# Nanobody design against a Marinobacterium PepSY domain

The target was a PepSY domain-containing protein from an unclassified Marinobacterium, and the sequence used may be just one domain of it. The site spanned an exposed β-strand, two helices and the loops beside them.

Target sequence: MPSNAGENLSQREARELLESGHILSLSELHGRHAETFTGKILDLELERKDGKLIYEFEVLGSDGEVREYYIDAASGELLEEKLED

Starting nanobody (VHH): DVQLVESGGGSVQAGGSLRLSCAASGKTIEILYGGWFRQAPGKEREGVAAGFSDSGRTYYADSVKGRFTVSLDNAENTVYLQMNSLKPEDTALYYCAALIAPDDDDSDFRATAYWGQGTQVTVSS

Here is the predicted structure of the unmutated complex.
């Protein structure tokens, strides 16, 4: 099903956005969401969706469940958390 | 495809030192986050140490803080664990894990976790 409406950014685009300060770095996101990232990060994507830049994390929790976290890449705000099917 | 290959494990007397290496093979890659886990017989796997490439920030389990140092070298695509003042309780299979992205301007930005097969560390009294 189509939860993939966003468009992935290229490596070059991500670097440019990081260097210009438009998006937060991985270590900055980790600092803001330490409890989320106490699990193991399995996958990370950066995508453009509905006019926003979104980091999508897949995280394996201590309970053995995989969750997806959607974080506004510019502000660091957690937008959505859902259990991965 | 990326593979992580650990080396540097072995047997040592208590109080000794070992340096573990975890080399990522692959074309045009960047390690964003790298770390070490360990599992002793009959125990659950536990995180030992980890580091971020963008800030140099590191994290350590309380049981190893002050004795172990993690470092990440993207020029060599390698994660290291320097283990000093080793104790018998450090005996375990040590696994490398890394979150790796392509370092190719035209690829989609996507980082994926990879795991090594583990290297045995045995500390005798």
């Amino acid at each position: 099903m189509p939860s993939n409406a966003g468009e992935n950014l290229s490596q070059r685009e991500a670097r440019e956005l990081l260097e210009s300060g438009h998006i937060l770095s991985l270590s900055e996101l980790h600092g803001r969401h330490a409890e989320t990232f106490t699990g193991k990060i399995l996958d990370l994507e950066l995508e453009r969706k509905d006019g926003k830049l979104i980091y999508e994390f897949e995280v394996l929790g201590s309970d053995g469940e995989v969750r997806e976290y959607y974080i506004d890449a510019a502000s660091g705000e957690l937008l959505e958390e859902k259990l991965e099917d | 495809d990326v593979q992580l290959v650990e080396s540097g494990g072995g047997s040592v007397q208590a109080g000794g030192s070992l340096r573990l290496s975890c080399a990522a093979s692959g074309k045009t890659i960047e390690i964003l986050y790298g770390g070490w886990f360990r599992q002793a017989p009959g125990k659950e796997r536990e995180g030992v140490a980890a580091g971020f490439s963008d800030s140099g920030r590191t994290y350590y389990a309380d049981s190893v803080k002050g004795r172990f140092t993690v470092s990440l070298d993207n020029a060599e695509n390698t994660v290291y664990l320097q283990m000093n003042s080793l104790k018998p309780e450090d005996t375990a299979l040590y696994y490398c894990a890394a979150l790796i992205a392509p370092d190719d301007d035209d690829s989609d930005f996507r980082a994926t976790a990879y795991w090594g097969q583990g290297t045995q560390v045995t500390v005798s009294s």

Residues are numbered sequentially along each chain, not by an antibody scheme. All structures and binding effects here are computed estimates that only experiments could confirm.

In the starting design, CDR3 ran along the target's L42–L46 strand and reached its Q11–R15 helix, while CDR2 met target S25, L26, S27 and H30. Each round edited the parent sequence, meaning the best design so far, and was compared with it.

## Round 1: Y59W+S107G

Predicted binding after Y59W+S107G was tentatively reduced. In CDR2, W59 still packed on target H30 but lost the tyrosine's hydrogen bond to it, a possible cause. In CDR3, G107 kept the backbone hydrogen bond to target Q11, which needs no side chain. Neither edit was kept.

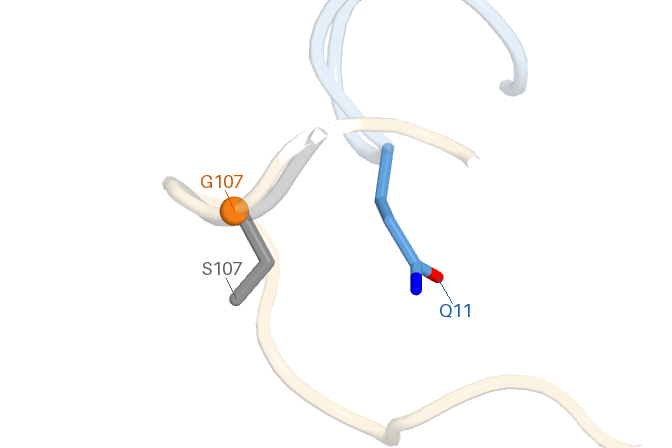
S107G beside target Q11, with the old side chain gray, the new one orange and target residues blue. The close-ups each come from a single predicted structure, whose polar contacts are dashed; the text follows the consensus of the predictions, so the two can differ.

## Round 2: P102Y+D108S+F109M+A111R

For P102Y+D108S+F109M+A111R, the predicted call was much weaker binding. These CDR3 edits left no reliable binding pose. In the parent sequence, P102 touched target Q11, D108 touched N8, and A111 paired with the L44 backbone. F109 nestled among target Q11, A14, L44 and L46, a largely nonpolar pocket that methionine may fill less well, though no edit could be singled out.

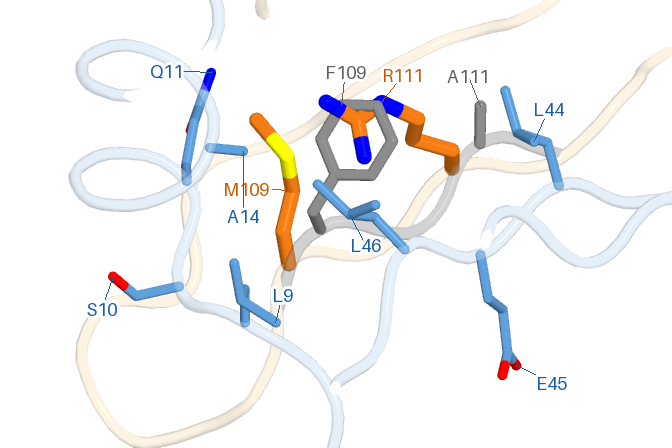
F109M and A111R with target Q11, A14, L44 and L46.

## Round 3: F52M+D54G+Y59W+S107H

The interface after F52M+D54G+Y59W+S107H was plausibly far less stable, as the model could not place the binder with confidence. Binder F52 had rested against target L26, S27 and H30, and D54 had hydrogen-bonded along S25–S27. Losing both the ring and the carboxylate may have undone CDR2's hold, although the changes facing target H30 and Q11 could also have contributed.

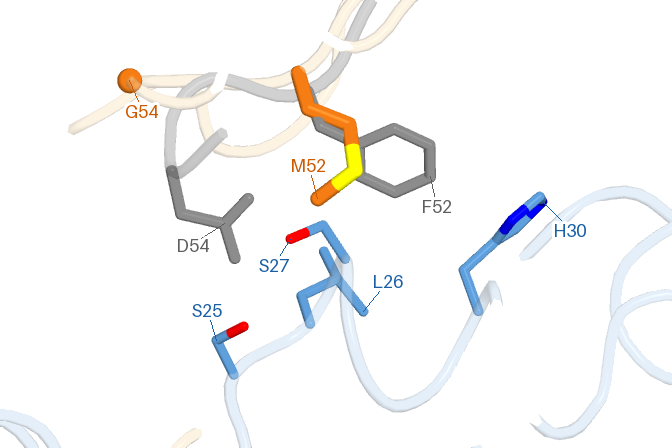
F52M and D54G, overlaid on the earlier pose, with target S25, L26, S27 and H30.

## Round 4: Y33I+T58A+S107G+D108P

Predicted binding after Y33I+T58A+S107G+D108P was tentatively improved. In CDR1, I33 packed against target L26, which the tyrosine had only grazed, and binder L32 joined it. P108 kept the contact with target N8 and added a backbone hydrogen bond to Q11, perhaps by stiffening CDR3 in a suitable shape. G107 held its backbone bond, position 58 stayed off the interface, and binder D54 lost some hydrogen bonds. Credit could not be divided, and all four edits entered the parent sequence.

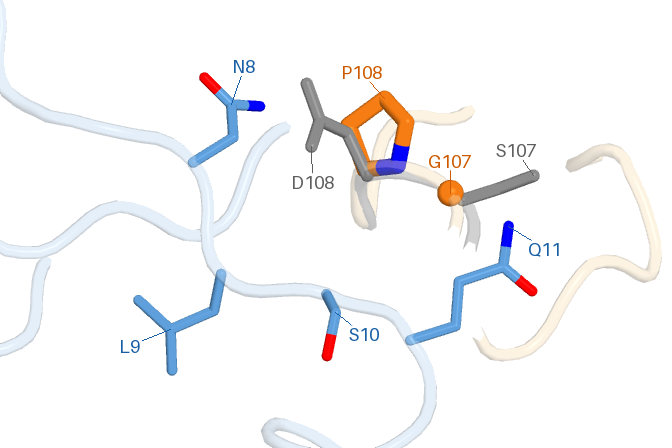
D108P and S107G with target N8, L9, S10 and Q11.

## Round 5: I33V+F52W+D105R+T112N

With I33V+F52W+D105R+T112N, the prediction was for weaker binding. Both the shorter V33 and the bulkier W52 lost contact with target L26. CDR3's D105 had formed salt bridges with target R12 and R15, whereas R105 put a positive charge next to R12. Lost packing and repulsion were both reasonable explanations. Position 112 remained marginal.

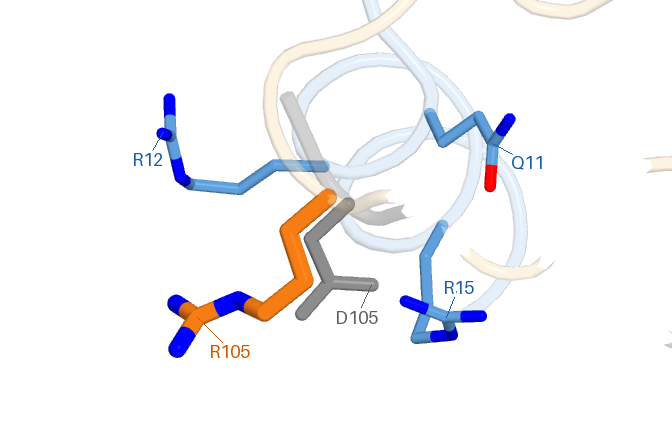
D105R with target Q11, R12 and R15.

## Round 6: G107N+F109N

After G107N+F109N, the modelled interface was plausibly much less stable, and no dependable pose emerged. Binder F109 had filled its pocket while its backbone bonded to target L9 and L46. Small, polar asparagine is a poor match for leucine side chains, and N107 may also have restricted a turn that glycine allowed.

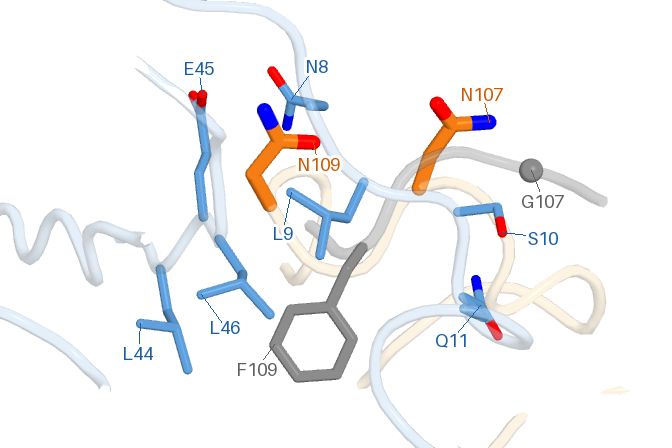
F109N and G107N, overlaid on the earlier pose, with target L9, Q11, L44 and L46.

## Round 7: P102S+A111G

Predicted binding after P102S+A111G was tentatively unchanged. Binder S102 still bonded to target Q11 and G111 to L44. Both contacts used the binder's backbone, which probably explained the tolerance for small replacements. The parent sequence was retained.

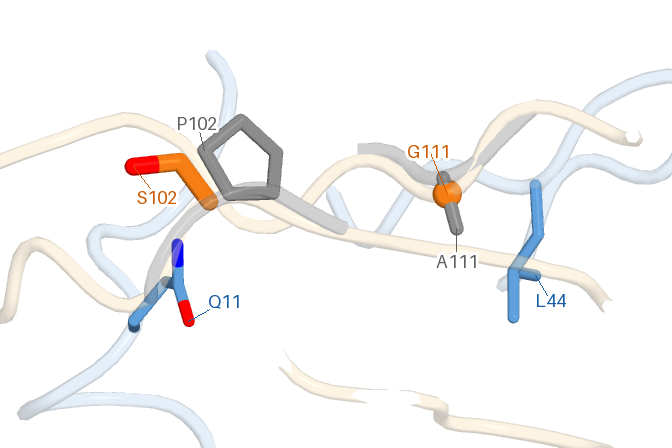
A111G and P102S with target L44 and Q11.

## Round 8: F109R+R110M

The predicted call on F109R+R110M was a large loss of binding, without a credible pose. The pair offered a charge to the nonpolar pocket and removed binder R110's salt bridges with target D43 and E45. The strand appeared to favor the original arrangement, with a ring by its leucines and a cation by its acids.

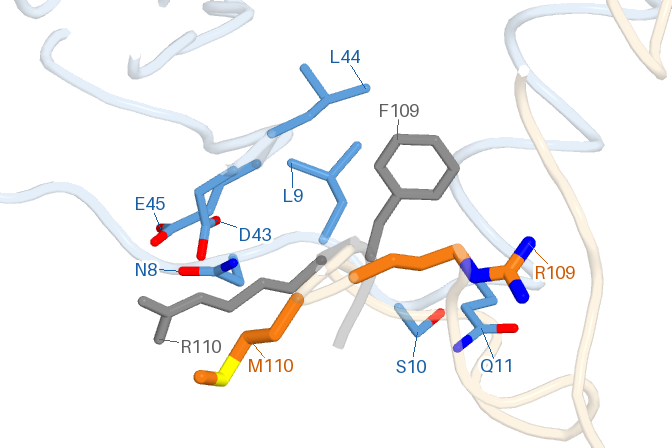
F109R and R110M, overlaid on the earlier pose, with target D43, L44 and E45.

## Round 9: S55E+P102R+D103S+F109N

The interface after S55E+P102R+D103S+F109N was plausibly far less stable, with the binder's position again unresolved. Binder S55 had hydrogen-bonded to target S27 and P102 to Q11, which D103 only brushed. F109N was shared with round 6, making loss of the ring the leading suspect.

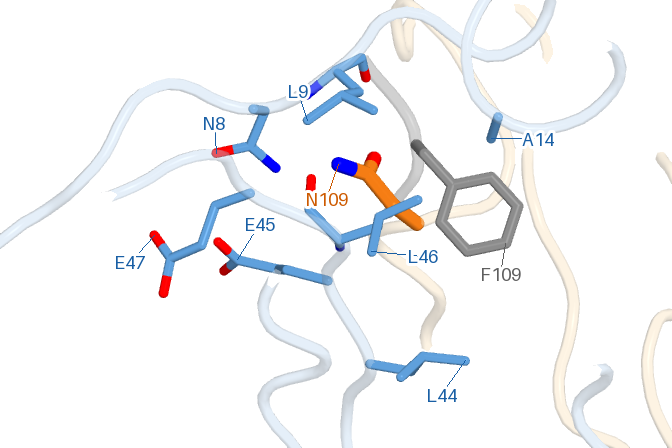
F109N, overlaid on the earlier pose, with target L9, A14, L44 and L46.

## Round 10: S55G+Y59W

Predicted binding after S55G+Y59W was tentatively improved. G55 gave up the hydrogen bond to target S27, but binder D54 regained bonds to S25 and the S27 backbone, possibly because glycine let CDR2 settle differently. W59 packed on target H30. Unlike in round 1, Y59 had no hydrogen bond left to lose, which may explain the contrast. Both edits were carried forward.

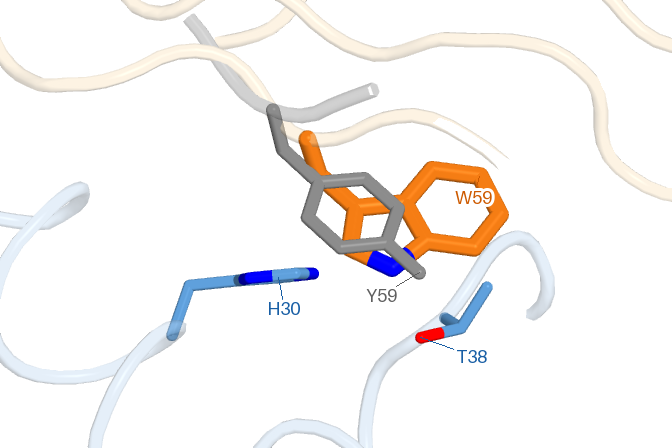
Y59W with target H30 and T38.

## Round 11: D106A+A111V

For D106A+A111V, the prediction was sharply reduced binding. A106 lost the salt bridge with target R12, although binder D105 picked one up while losing its backbone bond to Q11. V111 still paired with target L44. The missing charge or crowding by the branched valine could have been responsible.

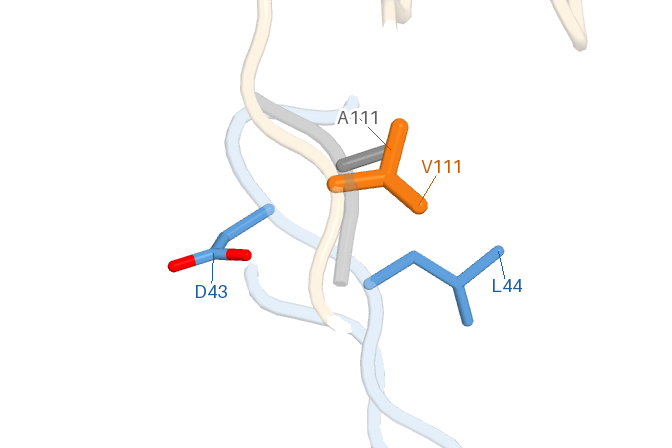
A111V with target D43 and L44.

## Round 12: D103R+D106N+P108K+A113G

Following D103R+D106N+P108K+A113G, the modelled interface was plausibly much less stable. N106 lost the salt bridge with target R12, K108 lost the backbone bond to Q11, and G113 no longer packed on L42. R103 made no lasting contact. Neighboring backbone bonds also disappeared, suggesting that a more positive, more flexible CDR3 fitted this arginine-bearing helix poorly.

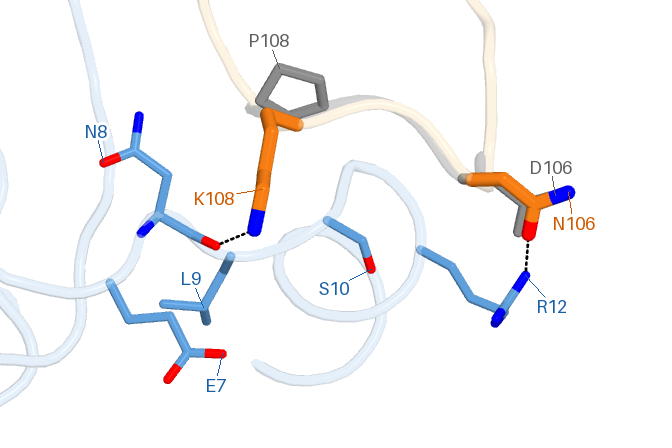
P108K and D106N with target N8, S10 and R12.

## Round 13: F52I+L99D

Predicted binding after F52I+L99D was greatly reduced, with no trustworthy pose. I52 removed the ring facing target L26, S27 and H30. Binder L99, in CDR3, had packed on target I41 and L44, so aspartate there would probably bury a charge near the acidic D43.

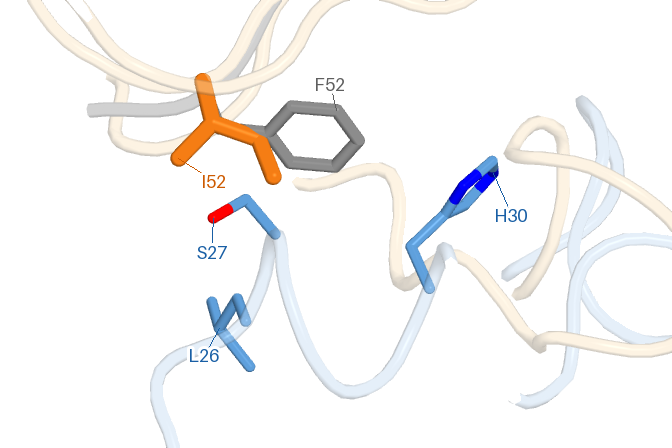
F52I, overlaid on the earlier pose, with target L26, S27 and H30.

## Round 14: D54N+F109L

The predicted call on D54N+F109L was weaker binding. N54 lost the hydrogen bonds along target S25–S27 and touched L18 instead. L109 kept its backbone bonds and its packing on target Q11 and L46, but no longer reached A14 or L44. Leucine seemed only a partial substitute for the ring, though its cost could not be separated from that of N54.

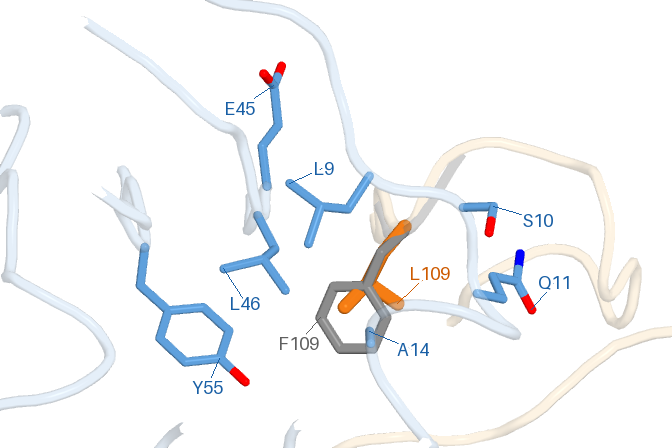
F109L with target L9, Q11, A14 and L46.

## Round 15: F52R+L99I

The interface after F52R+L99I was plausibly far less stable, and the prediction did not settle on a pose. Arginine replaced a flat, nonpolar surface beside target L26 with a flexible charged chain. I99 preserved hydrophobicity but changed the shape presented to target I41, so it could not be cleared.

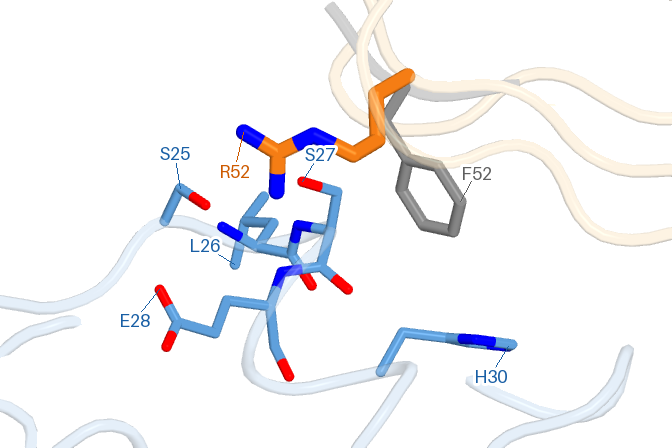
F52R, overlaid on the earlier pose, with target L26, S27 and H30.

## Round 16: I33P+D104W

Predicted binding after I33P+D104W fell steeply, leaving no convincing pose. Binder I33 had only lightly touched target L26 and I41 in this parent sequence, and D104 had bonded to Q11 through its backbone. These contacts did not explain so large a change, though proline or tryptophan might have distorted its loop.

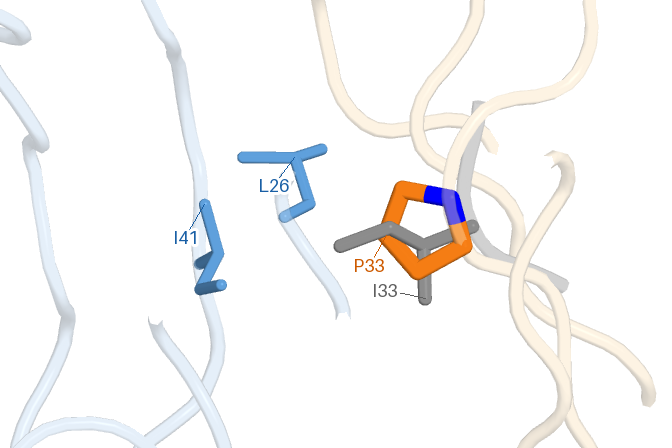
I33P with target L26 and I41.

## Round 17: L99M+D105N

With L99M+D105N, the prediction was essentially no change in binding. M99 stayed on the target strand, packing on I41, L42 and D43. N105 kept its backbone bonds and exchanged the salt bridge with target R15 for a hydrogen bond. A neutral polar residue thus seemed acceptable here, and the parent sequence stayed.

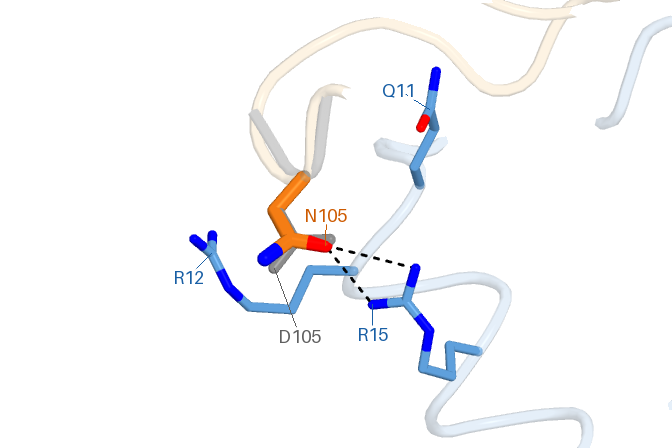
D105N with target Q11, R12 and R15.

## Round 18: A101L+P102F

After A101L+P102F, the modelled interface was plausibly more stable. Binder A101 had made no lasting contact, whereas the longer L101 packed against target Q11. F102 preserved the backbone bond to Q11 without evident new contacts from its ring. Extra cover for the glutamine may have helped, but the edits were not tested separately. Both joined the parent sequence.

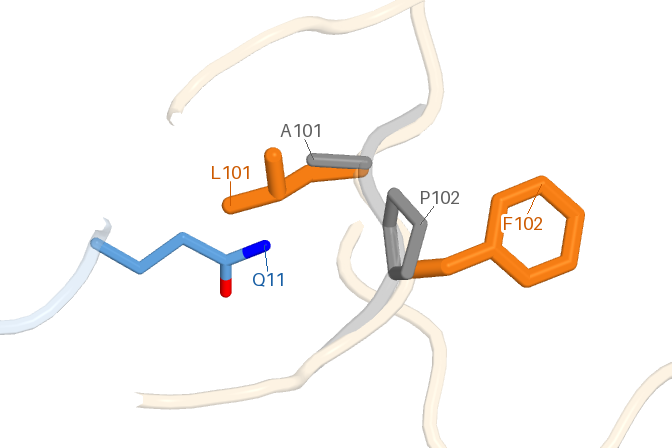
P102F and A101L with target Q11.

## Round 19: F52Q+L101Y

Predicted binding after F52Q+L101Y was tentatively much reduced. Y101 still packed on target Q11. Q52 gained hydrogen bonds to target S27 but lost L26 and H30, and binder I33 also came off L26. The new polar contacts apparently did not repay the lost packing.

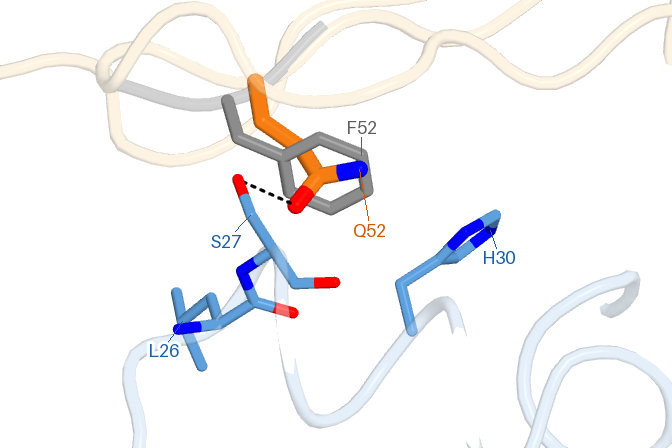
F52Q with target L26, S27 and H30.

## Final design

The best design came from round 18 and carried Y33I+S55G+T58A+Y59W+A101L+P102F+S107G+D108P. Its predicted binding was far better than the starting design's, with a confidently modelled interface.

Final sequence: DVQLVESGGGSVQAGGSLRLSCAASGKTIEILIGGWFRQAPGKEREGVAAGFSDGGRAWYADSVKGRFTVSLDNAENTVYLQMNSLKPEDTALYYCAALILFDDDDGPFRATAYWGQGTQVTVSS

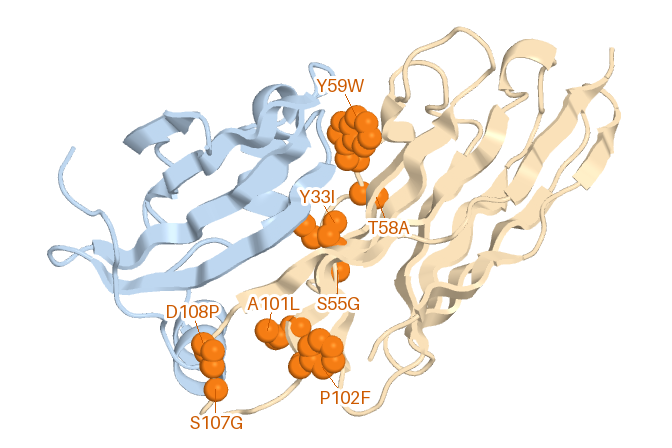
The final complex, with the target pale blue, the binder pale orange and side chains that differ from the start as orange spheres.

## What the target wants from a binder

The predictions favored a CDR3 that paired with the target strand through binder positions 109, 111 and 113. F109 filled the pocket by target Q11, A14 and L46, R110 met D43 and E45, and a small residue suited position 111. Leucine or methionine at binder position 99 covered target I41.

At the Q11–R15 helix, they favored backbone hydrogen bonds from a loop carrying L101, F102, G107 and P108, with D106 facing target R12 and aspartate or asparagine at 105. At target S25–H30, they favored binder F52 and D54, supported by I33, G55 and W59.

Every variant that replaced binder F52 or F109 was predicted to bind worse, although each carried other edits too. The predictions also argued against positive charge near target R12, removing the acid at binder position 106, and placing polar side chains against the target's exposed leucines and isoleucine.